Designing a minibinder against a DjlA N-terminal domain protein

The target is the co-chaperone DjlA N-terminal domain-containing protein from Gammaproteobacteria.

Target sequence: MIASSLKSILKIFDERPSSDKEVQDLFNETVLMTLSRATSVDSNIHPVEVGIARQIVEELTGQDVTDRDIRVASSSAIYEVGSLSRYLNAVSSSLSLDRKLELVNGLAKVINADERITEREVFFFNMVVSDLNLRASDLCGLSQTQSF

Starting binder sequence: SSEAEIRKHVKDGQGKIIEAIKEGKSIEEIEKIFQEALKEYPDLDDEELLQVAFYLYILLQKYKEKQ

Predicted complex (target, then binder):
């Protein structure tokens, strides 16, 4: 349920997740918030991107999500770019590298859905990557095998 | 760095990845080429480098999807 995501967001600002379920709930909310916001980055909500975002959110979270759920999340004031940036930075330490890369891959699919990528979409992608404390090298696919 | 320099580096990095694909290199080898290409752009700050990396990432992901 999309409405339950607000409770999880408020919990993040007050305390950190302490169980596998709470971490999964956090990941699910992060996916929904990030991919939904991607559909409205250019001020116009594109129906193709909404449909793609819905499919990917369902794939990553296992939750039934509707196009309406995406549209509602994308227009929420709490998920405006500045608020989303703070949210992503706050959740970063609670998400594994693998989870972060799943999110980033899903975001890239939404942005590239109509094979047109705007400057605002590139900026948004880079903001997400930076807020999750990922580097360019993490995108190369070798970061999982590199240890110090 | 200028927008033109970012565009030049994107073209350079994409060319390396495309050539590796044509040569039949494995995904792991292509990922290494991607990583090494990013080290060749010392004139870019972190944000500019990530911008280049984004375009190389998109190219590689599209190739992987067609495999």
């Amino acid at each position: 349920m999309i409405a339950s995501s607000l409770k999880s967001i408020l919990k993040i600002f007050d305390e950190r997740p302490s169980s596998d379920k709470e971490v999964q709930d956090l990941f699910n909310e992060t996916v929904l918030m990030t991919l939904s916001r991607a559909t409205s980055v250019d001020s116009n909500i594109h129906p193709v991107e909404v449909g793609i975002a819905r499919q990917i959110v369902e794939e990553l979270t296992g939750q039934d999500v509707t196009d309406r759920d995406i549209r509602v999340a994308s227009s929420s004031a709490i998920y405006e770019v500045g608020s989303l940036s703070r949210y992503l930075n706050a959740v970063s330490s609670s998400l594994s590298l693998d989870r972060k890369l799943e999110l980033v891959n899903g975001l890239a699919k939404v942005i590239n859905a109509d094979e047109r990528i705007t400057e605002r979409e590139v900026f948004f992608f880079n903001m997400v990557v930076s807020d999750l404390n990922l580097r360019a090298s993490d995108l190369c696919g070798l970061s999982q095998t590199q240890s110090f | 760095s200028s927008e033109a320099e970012i565009r030049k580096h994107v073209k350079d990095g994409q060319g390396k990845i495309i050539e590796a694909i044509k040569e039949g290199k494995s995904i792991e080898e292509i990922e290494k080429i991607f990583q090494e290409a990013l080290k060749e752009y010392p004139d870019l700050d972190d944000e500019e480098l990530l911008q280049v990396a984004f375009y190389l990432y998109i190219l590689l992901q599209k190739y992987k999807e067609k495999q």

Every structure and outcome here is a model's prediction, plausible but untested by experiment.

Problem: The first round makes the binder swap Gln61→Val in helix 3, where glutamine only grazes target Asn105. What follows?

Solution: The modelled interaction gets much stronger, and this design becomes the current lead. Val61 rests against target Lys109, as does binder Glu65, while binder Tyr55 meets target Val122. A compact, nonpolar side chain probably settles here more easily than a flexible amide.

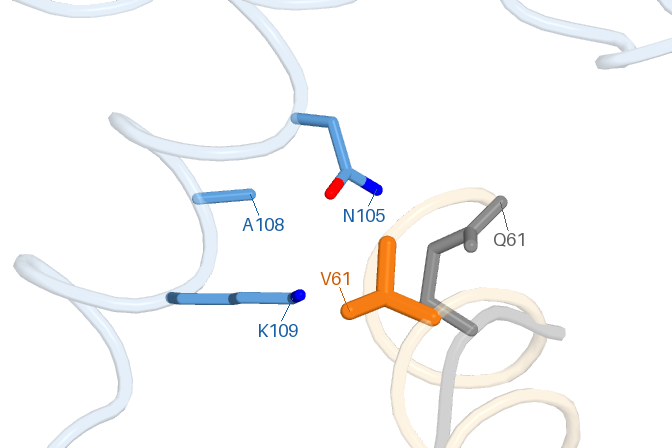
Gln61→Val beside target Asn105, Ala108 and Lys109, with the old side chain gray, the new one orange and target residues blue. These views use one predicted model apiece and draw its polar contacts as dashes; a bond that most other predictions lack is treated as absent in the text.

Problem: Binder Phe34, in helix 2, lies against target Leu139 and Cys140, while binder Gln51, in helix 3, skims target Val122 and Asn126. What does Phe34→Tyr/Gln51→Asp do?

Solution: Binding becomes far less likely by the model, which cannot place the binder reliably. Tyrosine's hydroxyl may be unwelcome in a nonpolar contact, but this round cannot separate the swaps.

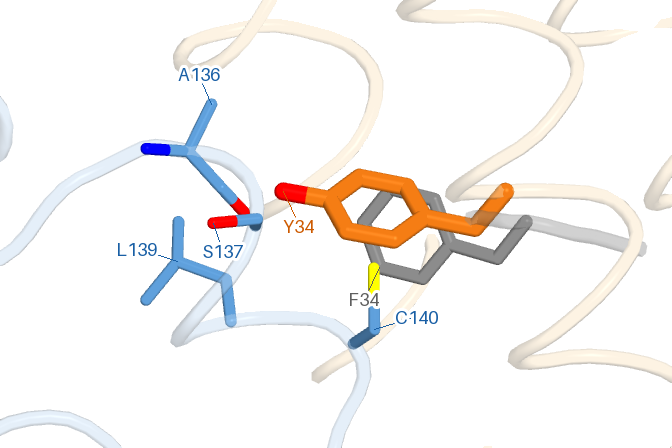
Phe34→Tyr overlaid on the earlier pose, near target Leu139 and Cys140.

Problem: In binder helix 3, Glu47 brushes target Asn126, and Tyr57 covers target Val104, Asn105, Ala108, Phe125 and Leu139. How does Glu47→Tyr/Tyr57→Gln fare?

Solution: The predicted interaction weakens sharply, leaving no dependable arrangement. Removing a broad ring from a mostly hydrophobic patch is the likelier cause, though Tyr47 may contribute.

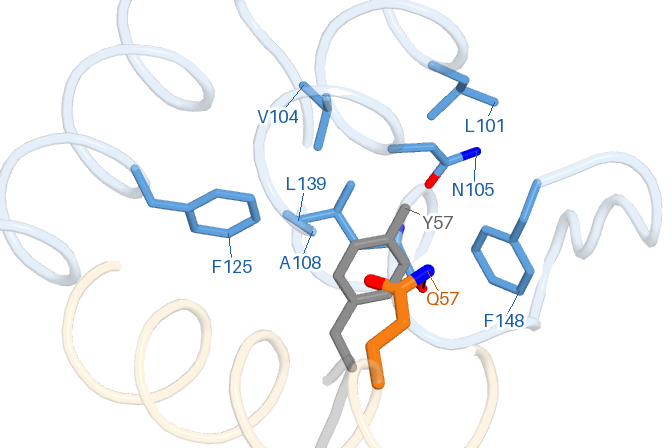
Tyr57→Gln among target Val104, Asn105, Ala108, Phe125 and Leu139.

Problem: Binder Tyr55, in helix 3, leans on target Val122. What happens when Tyr55→Phe removes its hydroxyl?

Solution: The modelled interaction gets weaker. Phe55 still meets target Val122. Elsewhere, binder Gln35 gains a hydrogen bond to the backbone of target Ser137, and binder Glu31 leaves target Gly141. These shifts do not clearly explain the decline.

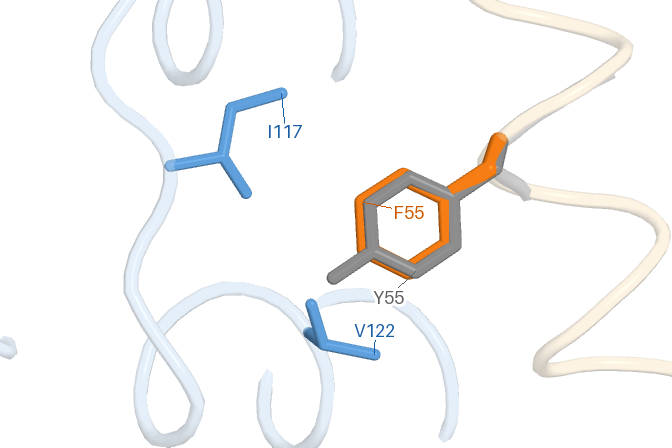
Tyr55→Phe beside target Ile117 and Val122.

Problem: Binder Gln51 sits at the fringe of target Val122 and Asn126, and binder Ile58, also in helix 3, contacts target Ala108, Asn112 and Ile117. What comes of Gln51→Asp/Ile58→Met?

Solution: This design is more likely to bind, by the model, and becomes the current lead. Asp51 hydrogen-bonds to target Asn126. Met58 keeps isoleucine's partners, adds target Ile111 and Phe125, and makes a backbone hydrogen bond with target Asn112. Binder Val61 shifts from target Lys109 to Ala108, and binder Tyr57 leaves target Asn105. Methionine's reach and aspartate's hydrogen bond could both help, so neither gets sole credit.

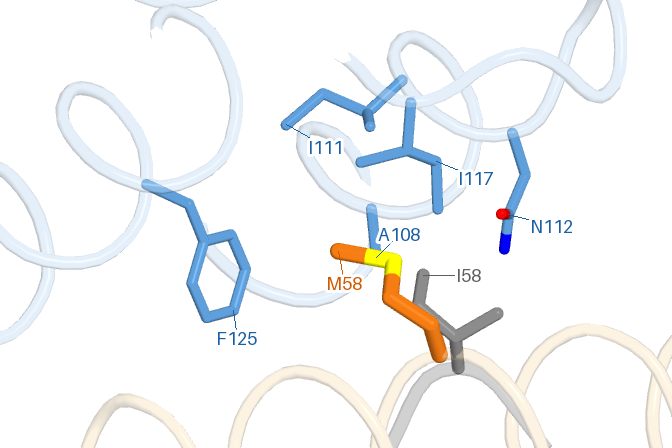
Ile58→Met among target Ala108, Ile111, Asn112, Ile117 and Phe125.

Problem: In binder helix 2, Phe34 rests on target Cys140, while Ala37 has no lasting partner on the target. What is the effect of Phe34→Tyr/Ala37→Ile?

Solution: Predicted binding falls steeply, and the model finds no convincing placement. Ile37 might crowd the binder's own helices, but suspicion falls on Tyr34, shared with the second round.

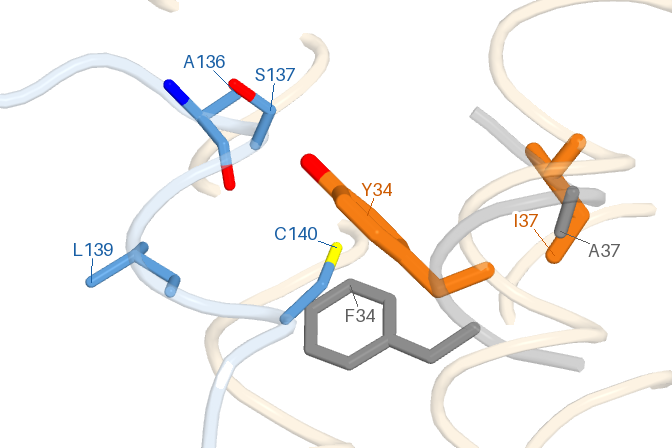
Phe34→Tyr/Ala37→Ile overlaid on the earlier pose, near target Ala136, Leu139 and Cys140.

Problem: In binder helix 3, Phe54 nestles against target Ile117, Val122 and Phe125, whereas Leu60 makes no regular target contact. Where does Phe54→Tyr/Leu60→Asn lead?

Solution: The design is much less likely to bind, by the model, and its position becomes uncertain. Tyr54 may bury a hydroxyl among greasy side chains, or Asn60 may destabilize the binder, since asparagine suits helices poorly.

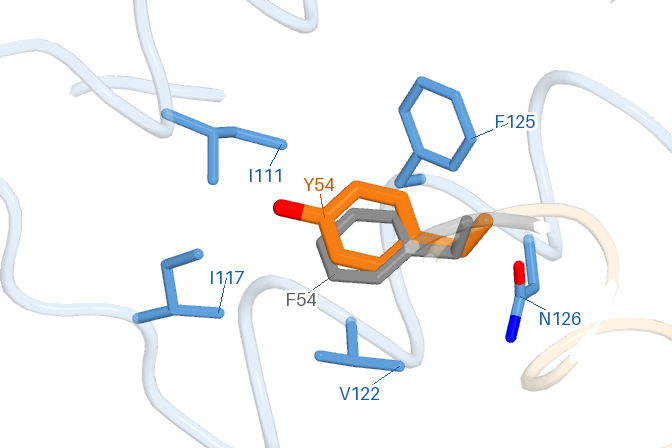
Phe54→Tyr near target Ile117, Val122 and Phe125.

Problem: What does Phe34→Tyr do alone, where the binder's phenylalanine meets target Cys140?

Solution: The modelled interaction gets far weaker, again without a trustworthy placement. This swap is enough to account for both earlier setbacks that included it. The site probably lacks either room or a hydrogen-bonding partner for the hydroxyl.

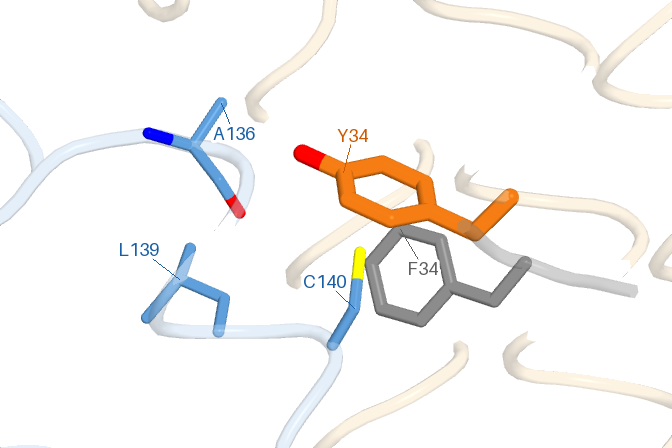
Phe34→Tyr overlaid on the earlier pose, beside target Ala136, Leu139 and Cys140.

Problem: Binder Glu19, in helix 1, has no consistent contact with the target. What does neutralizing it through Glu19→Gln do?

Solution: Predicted binding is essentially unchanged, and the current lead stays. Gln19 also remains clear of the target, so this charge seems to matter little.

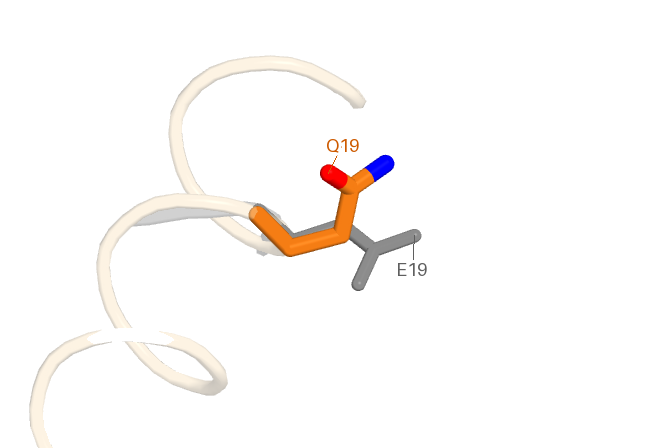
Glu19→Gln, with no target residue near enough to draw.

Problem: Binder Asp51 hydrogen-bonds to target Asn126, and binder Tyr55 now just brushes target Val122. How does helix 3 take Asp51→Glu/Tyr55→Pro?

Solution: The modelled interaction weakens greatly. Neither new residue keeps hold of the target. Proline probably distorts the main contact helix, and the longer glutamate may be poorly placed for the hydrogen bond, but their shares are unknown.

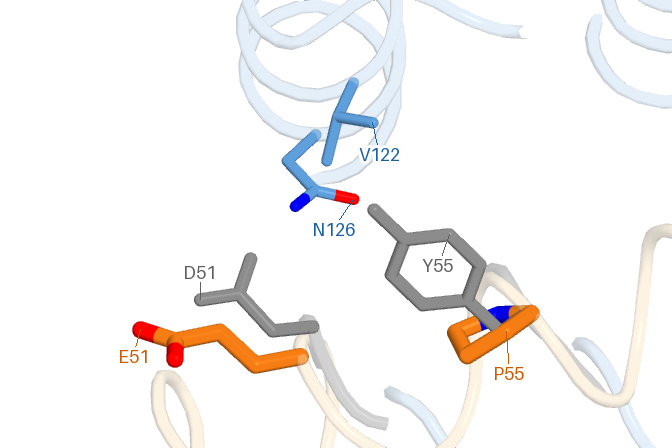
Asp51→Glu/Tyr55→Pro near target Val122 and Asn126.

Problem: Binder Lys64, late in helix 3, does not regularly reach the target. What results from Lys64→Val?

Solution: The likelihood of binding holds about level, by the model, so the swap is not kept. Val64 meets target Leu142 and Gln146. Binder Val61 also reaches target Leu142, and binder Ile27 and Gln35 gain contacts, but binder Met58 loses target Ile111. Gains at the rim may be worth little, or may be offset by that loss.

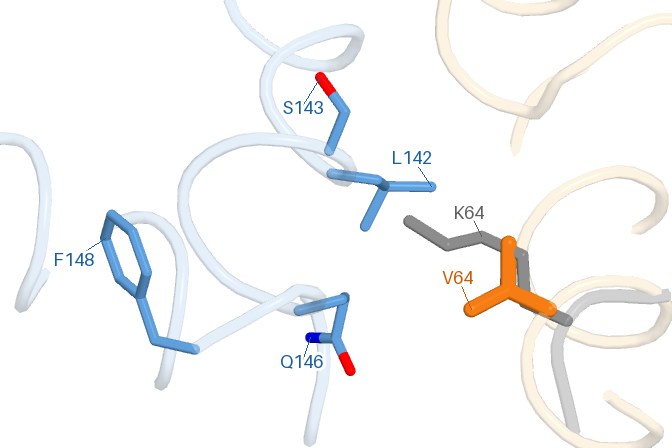
Lys64→Val near target Leu142, Ser143, Gln146 and Phe148.

Problem: Binder Glu31, in helix 2, lies against target Leu142, while binder Met58 spans target Ala108, Ile111, Asn112, Ile117 and Phe125. What about Glu31→Tyr/Met58→Gln?

Solution: Binding is far less likely, by the model. Tyr31 moves to target Cys140 and Phe148. Gln58 hydrogen-bonds to target Asn112 but gives up target Ile111 and Phe125. A new salt bridge from binder Glu65 to target Lys109 does not rescue the design. Lost hydrophobic contact at position 58 is a plausible cause, though Tyr31 may share the blame.

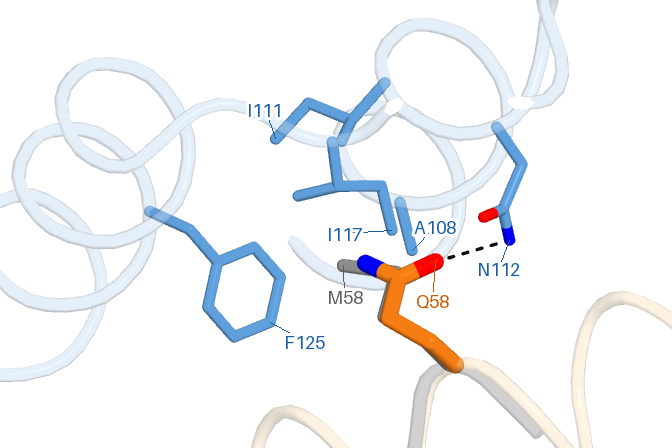
Met58→Gln among target Ala108, Ile111, Asn112, Ile117 and Phe125.

Problem: In binder helix 3, Asp51 holds its hydrogen bond to target Asn126, and Ala53 sits against target Ala136. What does Asp51→Gln/Ala53→Gly bring?

Solution: The modelled interaction gets weaker. Gln51 merely grazes target Asn126, and Gly53 leaves target Ala136 for a faint contact with Leu139. Binder Leu49 also loses target Ala136, and binder Met58 loses target Ile111. The missing hydrogen bond, the missing methyl group and glycine's flexibility could each contribute.

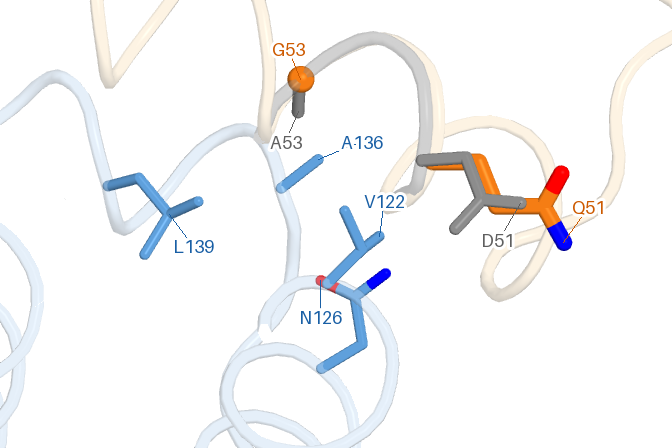
Asp51→Gln/Ala53→Gly near target Asn126, Ala136 and Leu139.

Problem: Binder Leu38, in helix 2, touches target Ala136 and Cys140, and binder Leu50, in helix 3, covers target Asn126, Val129 and Ala136. How does Leu38→Ile/Leu50→Thr turn out?

Solution: Predicted binding drops a long way. Ile38 retains only target Cys140, Thr50 hardly reaches target Asn126 and Ala136, and binder Tyr57 loses target Leu139. Both replacements branch close to the backbone, and together they probably leave the surface around target Ala136 poorly covered.

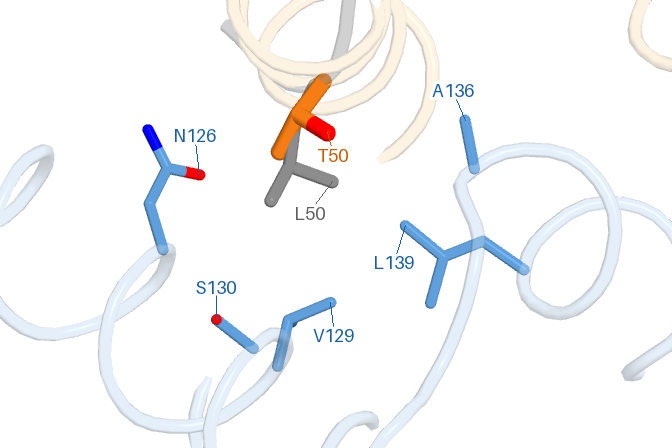
Leu50→Thr near target Asn126, Val129 and Ala136.

Problem: Binder Glu31 rests beside target Leu142. What happens when Glu31→Lys reverses its charge?

Solution: The design is less likely to bind, by the model. Lys31 trades target Leu142 for Gly141 and Phe148 and hydrogen-bonds to the backbone of target Gln146. Binder Ile27 and Leu60 also reach target Phe148. The contacts do not explain the decline, though a positive charge may suit this position poorly.

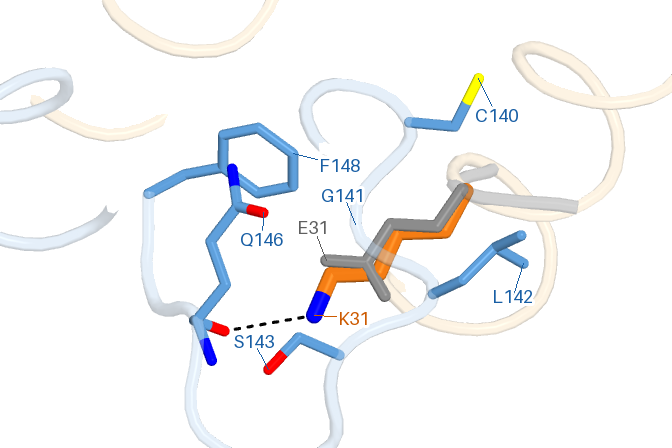
Glu31→Lys near target Gly141, Leu142, Gln146 and Phe148.

Problem: Binder Glu31 contacts target Leu142, and binder Glu65, near the end of helix 3, contacts target Lys109. What does removing both charges with Glu31→Met/Glu65→Gln do?

Solution: The modelled interaction stays much the same, and the current lead remains. Met31 meets target Cys140, and Gln65 hydrogen-bonds to target Asn112, while binder Met58 loses its backbone hydrogen bond there. Binder Tyr57 exchanges target Val104 for Asn105. Neither acid appears essential, although opposing effects could be cancelling.

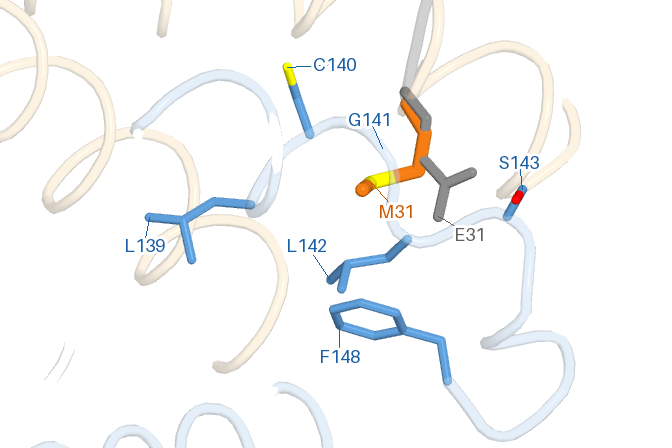
Glu31→Met near target Cys140, Gly141 and Leu142.

Problem: Binder Gln35, in helix 2, lies on target Cys140, and binder Phe54 sits among target Ile117, Val122 and Phe125. What is the result of Gln35→Asn/Phe54→Trp?

Solution: The model makes binding much less likely and settles on no reliable complex. Tryptophan may be too large, which would fit the earlier result with tyrosine here. Both rounds carried another swap, however, so a size limit remains an inference.

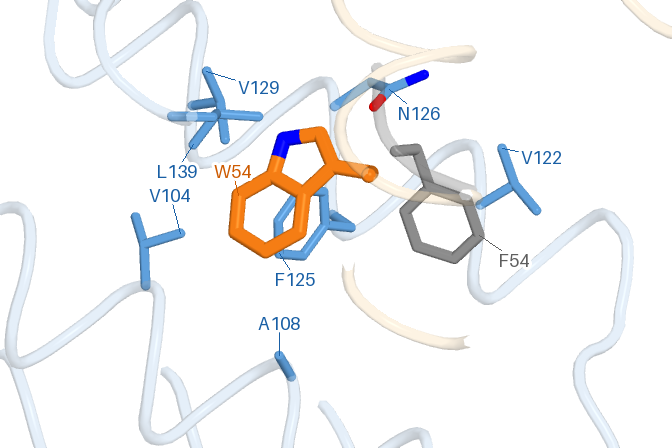
Phe54→Trp overlaid on the earlier pose, near target Val122, Phe125 and Asn126.

Problem: Binder Met58 fills the patch from target Ala108 to Phe125, while binder Lys62, a helical turn away, skims target Asn112 and Glu115. How does Met58→Asn/Lys62→Ser fare?

Solution: The modelled interaction gets far weaker. Asn58 hydrogen-bonds to target Asn112 and touches Ile117, but loses target Ala108, Ile111 and Phe125. Ser62 only brushes target Asn112. As with glutamine, a polar side chain at 58 seems unable to replace hydrophobic coverage, though the loss of Lys62 may also count.

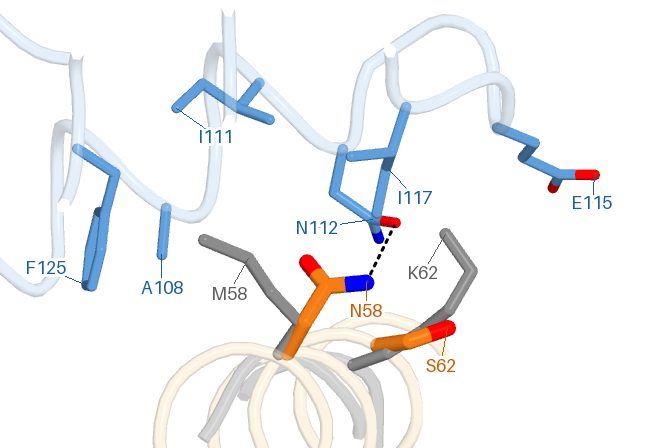
Met58→Asn/Lys62→Ser near target Ala108, Ile111, Asn112, Glu115, Ile117 and Phe125.

The best design overall comes from the fifth round and carries Gln51→Asp/Ile58→Met/Gln61→Val. By the model, it is far more likely to bind than the starting design.

Final binder sequence: SSEAEIRKHVKDGQGKIIEAIKEGKSIEEIEKIFQEALKEYPDLDDEELLDVAFYLYMLLVKYKEKQ

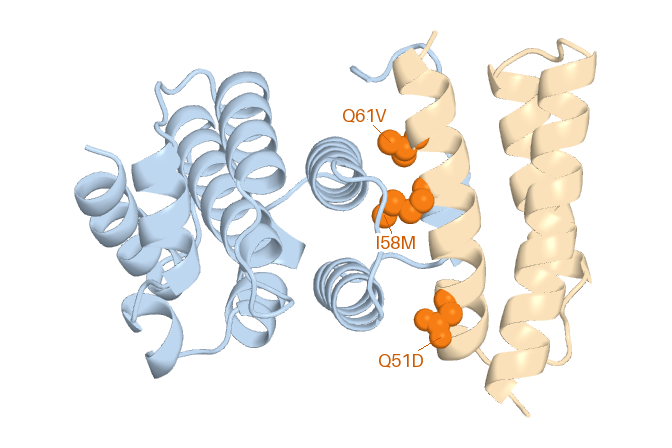
The final complex, with the target pale blue, the binder pale orange and the side chains that differ from the start as orange spheres.

The predictions favor a largely hydrophobic face on binder helix 3. It places Leu50 over target Val129 and Ala136, Phe54 against target Ile117, Val122 and Phe125, and the ring of Tyr57 across target Val104, Ala108, Phe125 and Leu139. Position 58 appears to want a long nonpolar side chain that reaches target Ile111 and Phe125. A compact valine at 61 is the one gain traced to a single swap.

Around that face, the predictions favor binder Asp51 hydrogen-bonding to target Asn126, Ala53 and Leu38 against target Ala136, Phe34 against target Cys140, and tyrosine over phenylalanine at 55. Binder positions 19 and 64 look tolerant of the swaps tried.

The clearest things to avoid are tyrosine at binder position 34 and, less severely, lysine at 31. Paired swaps also argue against larger rings at 54, polar replacements at 50, 57 and 58, and proline or glycine within helix 3. Extra contacts toward the target's C-terminal tail bring no predicted benefit in these rounds, so covering the central hydrophobic surface comes first.